The target is an anti-sigma factor antagonist from Pseudonocardia.

Target sequence: MSSETPTGVGGDQGPDVGEVVRFEVTEHGDGAVVVGVHGEIDTMTAPVLSERLAERIGSASLLVVDLTRVTFLGSAGLAALVEGKEKAENAGSRLRLVCGSHAVTRALEATNLMSLFDVADGVPEALRTA

Starting nanobody binder, numbered sequentially along the chain: QVQLQESGGGLVQAGGSLRLSCAASGRISSIFYMGWYRQAPGKEREFVATIASWGFTLYADSVKGRFTISRDNAKNTVYLQMNSLKPEDTAVYYCAALDEIVLDPELLPRGFYAYWGQGTQVTVSS

This is the structural model for those sequences.
């Protein structure tokens, strides 16, 4: 099966970013979108995360970023999430995180970023807006 | 490009107070920390305080309890309220900005800061 080629993503440049990080986007009712993120978010892959979030921010009322399958989240990935939250708020969208892993949770705690984000224990909970 | 402009320096007697301001302009959306460093004559530049865009603060031990860093997001401005000033606080105070998130906040004092202001003189007389 050929990969789902993102329109507008330019050419092949060294290491294959698609092998390091993958995204699964699922639309739910009432303007909710879940962006599932798989793999490593570092300096090389964080721009792809930023682009994928930006594609949904203007059209989604709720954007759930599911980090359950993220195996590494570095400073560039944290930056992408912070900027994504700001952009979502400016566009009138809500952003929620599903951390799902100890490594992601510890990264947010270590940087004192946990309180910035609306964090849910799982995607079903994230979709049940209180 | 980010430009930083400090203001609020001056001459004050020991025990007095001053409030420094640092206004940021330009491509500020990628700035995650803003803070203050100071340099007295003949000494190396030293960390004073920093504030993250999400509110986290860190202070040098020498100023804890006397100095307070805060920010006004609408004005893209960071403030340093300096109380109980001592002659040892005499220095040029520089605003600095960091465009990376630091995974261990205890490394913020030694972070590679990409942008610096021109400095403002604070003189505390006895």
């Amino acid at each position: 099966m050929s990969s789902e080629t993102p329109t507008g993503v330019g050419g092949d440049q060294g290491p294959d970013v698609g092998e390091v990080v993958r995204f699964e986007v699922t639309e739910h009712g009432d303007g909710a979108v879940v962006v599932g993120v798989h793999g490593e978010i570092d300096t090389m892959t964080a721009p792809v995360l930023s682009e994928r979030l930006a594609e949904r921010i203007g059209s989604a009322s709720l954007l759930v970023v599911d980090l359950t399958r993220v195996t590494f989240l570095g400073s560039a990935g944290l930056a992408a999430l912070v900027e994504g939250k700001e952009k979502a708020e400016n566009a009138g969208s809500r952003l929620r995180l599903v951390c799902g892993s100890h490594a992601v949770t510890r990264a947010l705690e270590a940087t004192n970023l946990m309180s910035l984000f609306d964090v849910a224990d799982g995607v079903p909970e994230a979709l049940r807006t209180a | 490009q980010v430009q930083l402009q400090e203001s609020g320096g001056g001459l004050v007697q020991a025990g007095g107070s001053l409030r420094l301001s640092c206004a940021a302009s330009g491509r500020i959306s990628s700035i995650f920390y803003m803070g203050w460093y100071r340099q007295a004559p003949g000494k190396e530049r030293e960390f004073v305080a920093t504030i993250a865009s999400w509110g986290f603060t860190l202070y040098a031990d020498s100023v804890k309890g006397r100095f307070t860093i805060s920010r006004d997001n609408a004005k893209n401005t960071v403030y340093l309220q300096m109380n109980s000033l001592k002659p040892e606080d005499t220095a040029v105070y520089y605003c600095a900005a960091l465009d990376e998130i630091v995974l261990d906040p205890e490394l913020l004092p030694r972070g590679f800061y990409a942008y610096w202001g021109q400095g403002t003189q604070v003189t505390v007389s006895s």

All structures and effects on binding described here are computed predictions, and none has been measured.

## Round 1: F56L/I101W

F56L/I101W makes predicted binding much weaker. In the starting binder, F56 of CDR2 rests against target loop residue N112, and I101 of CDR3 sits against the target's helical L78 and A79. The variant has no reliable placement on the target. Tryptophan may be too bulky for that helix surface, but the loss of the ring at 56 could also contribute. The starting design remains the parent sequence.

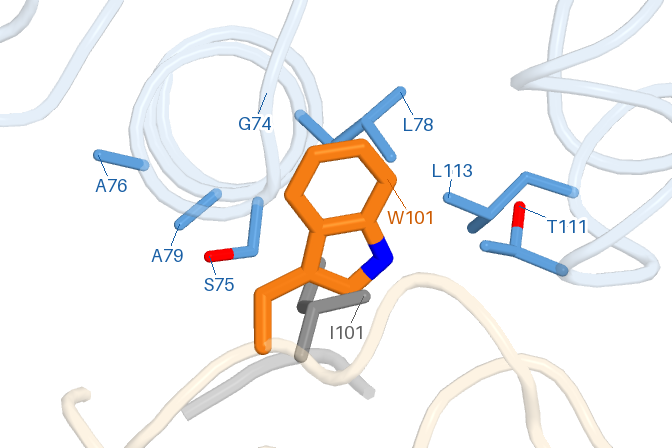
I101W is overlaid on the parent's pose near target S75, L78 and A79, with the old side chain gray, the new one orange and target residues blue. Throughout, dashed lines are the polar contacts of just the one model drawn; a bond that most other predictions lack is treated as absent in the text.

## Round 2: F56V/I101L

If we introduce F56V/I101L, what we expect is far looser binding. Valine offers target N112 much less surface than phenylalanine does, while leucine keeps the volume of isoleucine but changes the branching presented to target L78 and A79. No dependable bound arrangement emerges, which suggests that hydrophobicity alone is insufficient at one or both positions. Neither edit is kept.

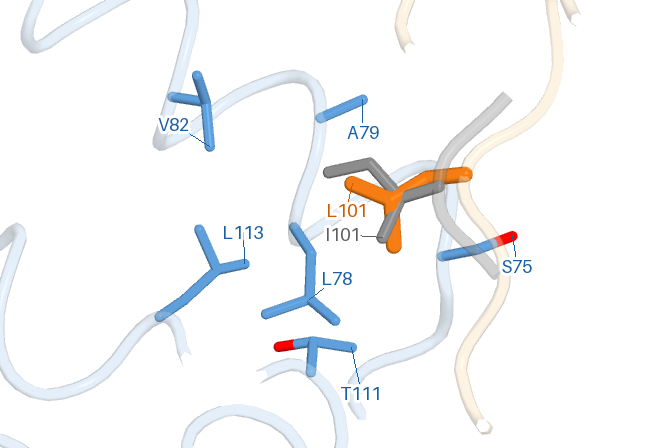
I101L is shown with target L78, A79 and V82.

## Round 3: F56T

Introduced into this binder, F56T is a large setback for predicted binding. A small polar side chain replaces the ring that lies against target N112, and this alone leaves the binder's position uncertain. An aromatic face can cover the flat amide of an asparagine, and threonine probably lacks the reach and area to do so. The parent sequence is unchanged.

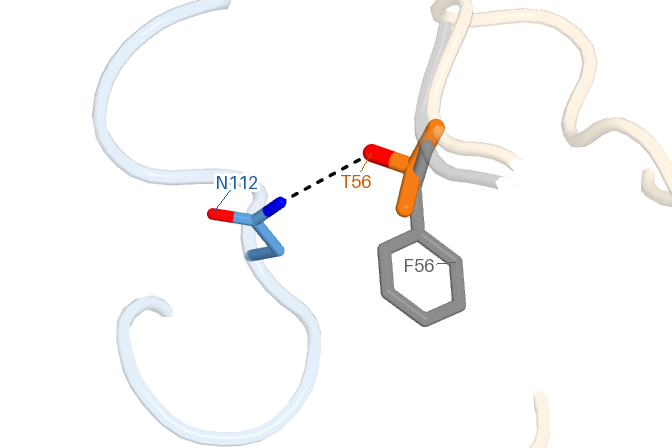
F56T is shown beside target N112.

## Round 4: S30L/F32M

Predicted outcome of S30L/F32M: it strongly destabilizes the complex with the target. Both edits lie in CDR1, where S30 only grazes target E83 and F32 leans on target A79. Leucine puts a nonpolar group near a carboxylate, and methionine trades a rigid ring for a flexible chain. Either could be costly, but the variant's geometry is too uncertain to say which, and both are dropped.

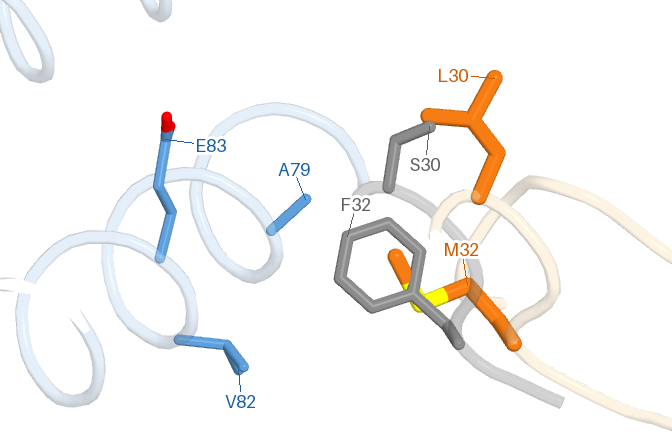
S30L/F32M is shown with target A79, V82 and E83.

## Round 5: F56T/L103Y

F56T/L103Y makes modelled binding much weaker. In the parent sequence, F56 meets target N112 and L103 of CDR3 lies against target G74 and S75, whereas the variant cannot be placed with confidence. Because F56T is already damaging alone, this round says little about tyrosine at 103. The pair is discarded.

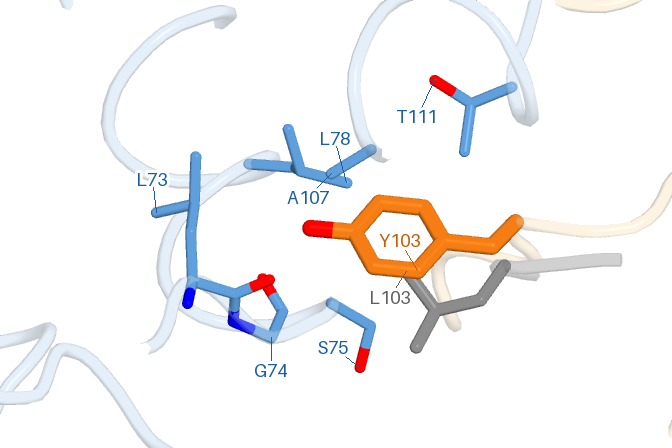
L103Y is overlaid on the parent's pose near target G74, S75 and L78.

## Round 6: F56Y/I101F

If we introduce F56Y/I101F, the prediction is far looser binding. Tyrosine preserves the ring beside target N112 and adds a hydroxyl, while phenylalanine brings a wider, rigid group to target L78 and A79. The change at 101 is the greater one in shape and thus the likelier cause, although there is no trustworthy model of the complex to confirm it. The parent sequence stays as it is.

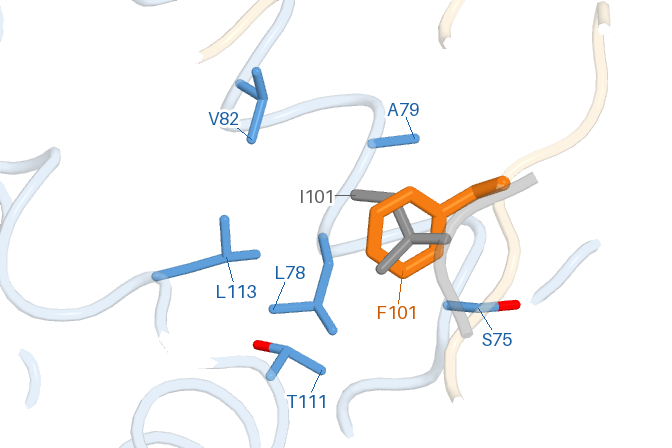
I101F is shown with target L78, A79 and V82.

## Round 7: S30T/P105L

Introduced into this binder, S30T/P105L is an improvement for predicted binding. Where S30 hardly reaches target E83, T30 forms a hydrogen bond to it and rests against it. Threonine retains the hydroxyl, and its extra methyl group may help orient that donor toward the glutamate. In CDR3, P105 contacts target A110, while L105 settles against the next helical residue, T111.

Binder F32 now also meets target V82 and E83, in addition to A79. The gain cannot be assigned to either edit alone, and both enter the parent sequence.

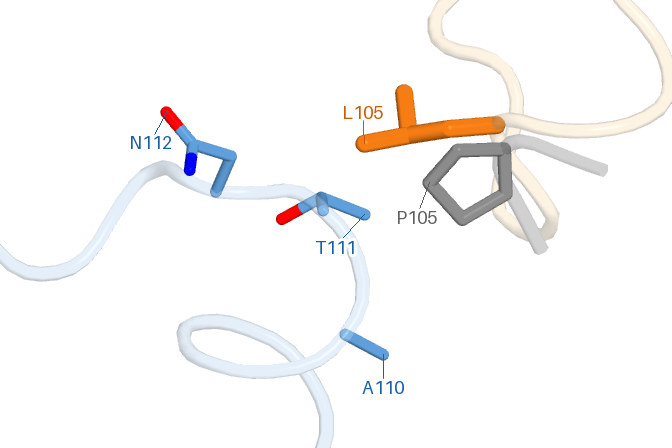
P105L is shown with target A110, T111 and N112.

## Round 8: F32T/W54L

Computed outcome of F32T/W54L: it greatly destabilizes the complex. In the parent sequence, F32 covers target A79, V82 and E83, while W54 of CDR2 hydrogen-bonds to the backbone of target N112 and nestles against L113 and L116. The edits remove both rings, and leucine has no counterpart to the indole NH donor. Those losses plausibly explain why no well-defined binding mode is found. Neither edit is carried forward.

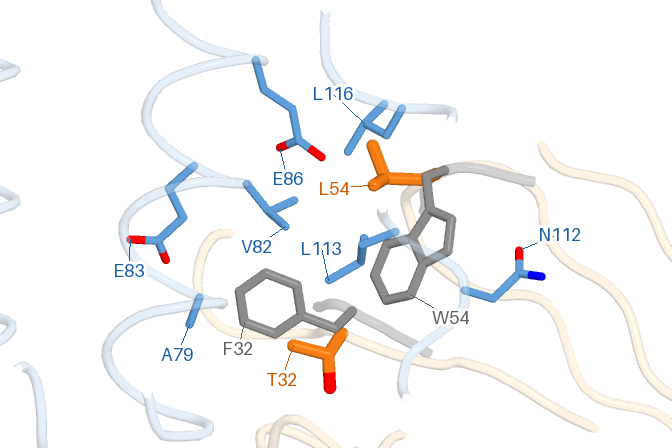
F32T/W54L is overlaid on the parent's pose near target A79, V82, E83, N112, L113 and L116.

## Round 9: T30A/L105T

T30A/L105T makes predicted binding much weaker. Without a hydroxyl, A30 loses the hydrogen bond to target E83 and keeps no consistent contact. The shorter T105 gives up the leucine's packing against target T111 and only brushes A110. Binder W54 regains a hydrogen bond to the backbone of target T111, present in the starting design, but this evidently does not compensate. T30 and L105 are retained.

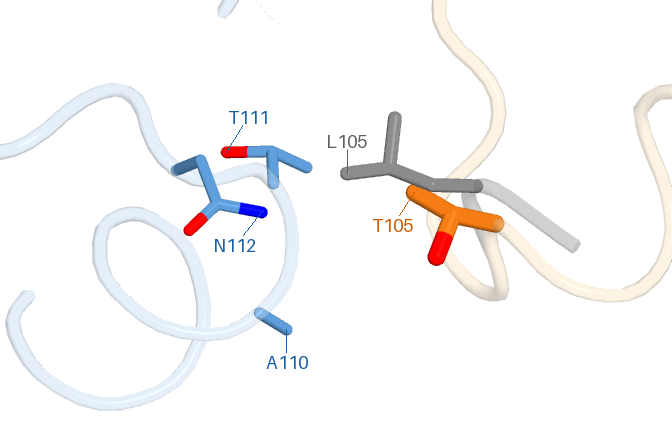
L105T is shown with target A110, T111 and N112.

## Round 10: F32Y/L105H

If we introduce F32Y/L105H, what we expect is much looser binding. Both edits add polarity to nonpolar side chains at the interface: F32 against target A79, V82 and E83, and L105 against target T111. Burying a hydroxyl or an imidazole without a partner is generally costly, though this explanation is tentative because the variant has no reliable bound structure. Both edits are set aside.

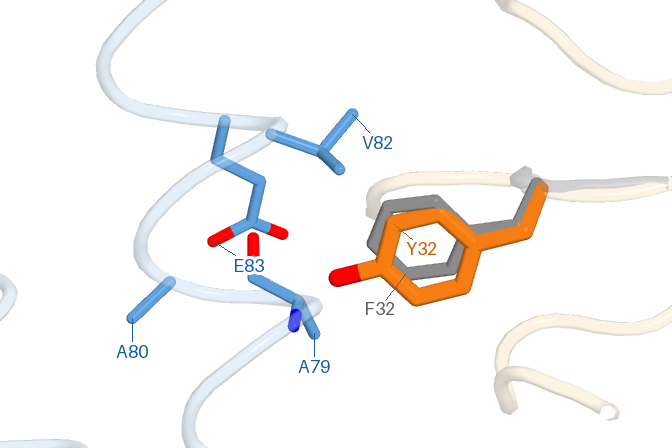
F32Y is overlaid on the parent's pose near target A79, V82 and E83.

## Round 11: F56Y

Introduced alone into this binder, F56Y is an improvement for modelled binding. Y56 lies against target N112 just as F56 does, and no new hydrogen bond appears, so the contacts do not explain the gain. A ring with a polar edge may simply suit this polar loop residue better.

The result points to I101F as the likely liability in round 6, although the parent sequence has changed since then. F56Y is carried forward.

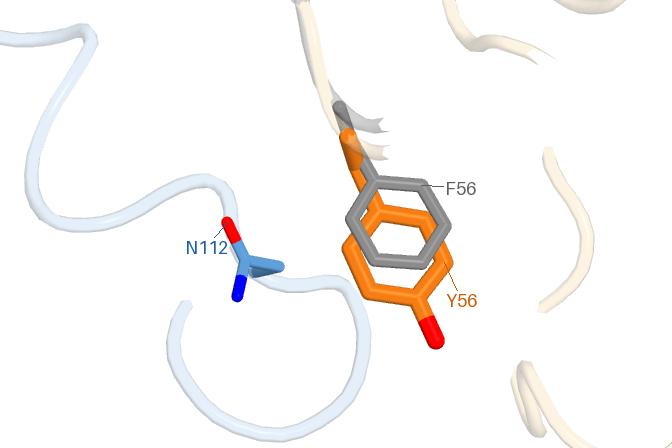
F56Y is shown beside target N112.

## Round 12: F32W/Y56M

Predicted outcome of F32W/Y56M: it destabilizes the complex, though less severely than the earlier setbacks. W32 still covers target A79, V82 and E83, and M56 still reaches target N112. Elsewhere, the backbone of binder I101 gains a hydrogen bond to target S75, while binder T30 loses its packing against E83. The larger indole may disturb T30, or methionine may be a poorer partner for the asparagine than a ring. Neither edit is kept.

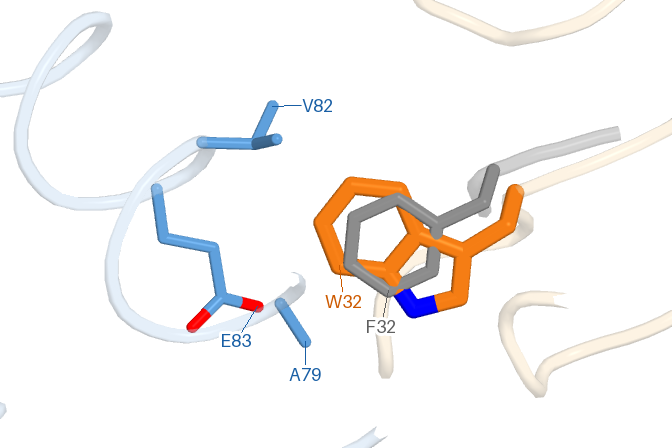
F32W is shown with target A79, V82 and E83.

## Round 13: V102Y/L103N

V102Y/L103N makes computed binding much weaker. Binder position 102 in CDR3 has only marginal contact with target T111 as either valine or tyrosine. At 103, the leucine's packing against target S75 gives way to glancing contacts with S75, L78, A110 and T111. A polar amide probably suits this partly hydrophobic patch poorly, but an effect of Y102 on the loop cannot be excluded. The parent sequence is unchanged.

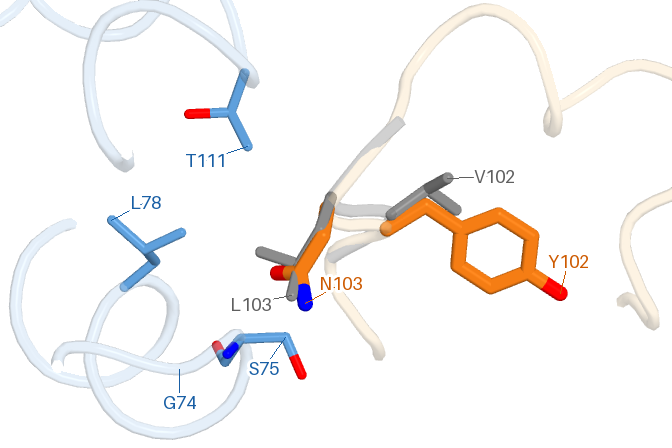
V102Y/L103N is shown with target G74, S75, L78 and T111.

## Round 14: F32M/I101W

If we introduce F32M/I101W, the prediction is far looser binding. Binder F32 and I101 share one helical stretch of the target, the first at A79, V82 and E83 and the second at L78 and A79. With the ring removed from one and bulk added to the other, the binder has no clear placement. Each edit also appears in an earlier unfavorable pair, but neither is tested alone. Both are dropped.

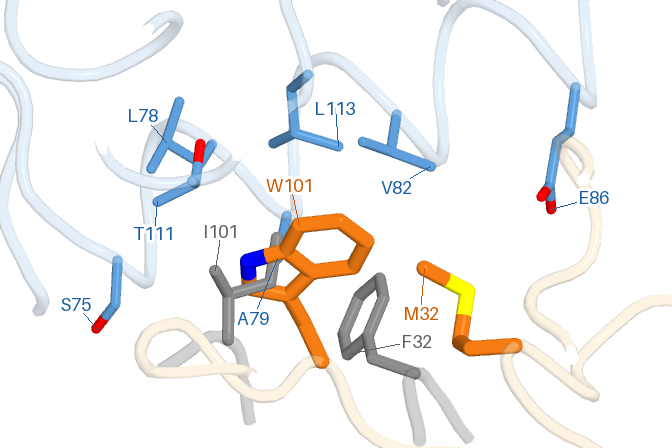
F32M/I101W is shown with target L78, A79 and V82.

## Round 15: L103M/F112Y

Introduced into this binder, L103M/F112Y is an improvement for predicted binding. M103 keeps the leucine's contact with target S75 and extends to L78, A107 and T111. Its longer, unbranched chain appears able to bridge these two helical segments while remaining nonpolar. Binder residue 112, also in CDR3, has no persistent target contact before or after the edit. The contacts therefore suggest L103M as the source of the gain, but the pair is not separated, and both edits are kept.

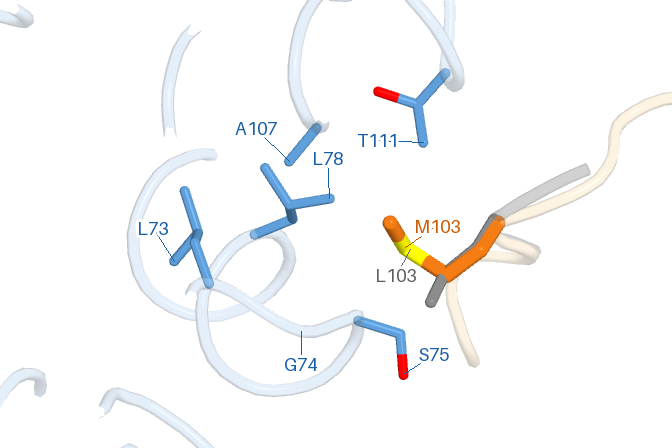
L103M is shown with target S75, L78, A107 and T111.

## Final design and target preferences

The best design carries S30T/F56Y/L103M/P105L/F112Y. It is predicted to bind far better than the starting nanobody, and its interface is modelled with confidence.

Final sequence: QVQLQESGGGLVQAGGSLRLSCAASGRISTIFYMGWYRQAPGKEREFVATIASWGYTLYADSVKGRFTISRDNAKNTVYLQMNSLKPEDTAVYYCAALDEIVMDLELLPRGYYAYWGQGTQVTVSS

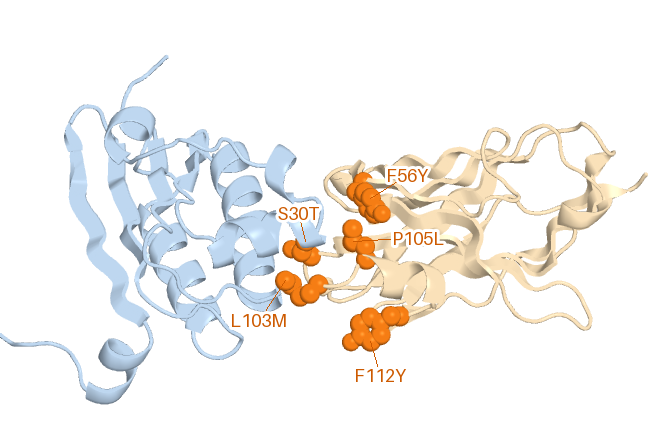
The whole final complex is shown with the target pale blue, the binder pale orange and the side chains that differ from the start as orange spheres.

The predictions favor a largely hydrophobic binder surface with a few well-placed hydrogen-bond donors. In CDR1, this means threonine at 30 to bond with target E83, and phenylalanine at 32 to cover target A79, V82 and E83. In CDR2, tryptophan at 54 engages the target's N112 backbone along with L113 and L116, and an aromatic ring at 56, preferably tyrosine, lies against N112.

In CDR3, the favored contact residues are nonpolar and nonaromatic: isoleucine at 101 against target L78 and A79, methionine at 103 reaching target S75, L78, A107 and T111, and leucine at 105 against target T111. Binder positions 102 and 112 contribute little direct contact.

The clearest edit to avoid is the small, polar threonine at binder position 56. The predictions also disfavor replacing F32, W54 or I101, removing the hydroxyl at 30, and placing polar side chains at 103 or 105, although these cautions rest on paired edits and are less certain for any single position.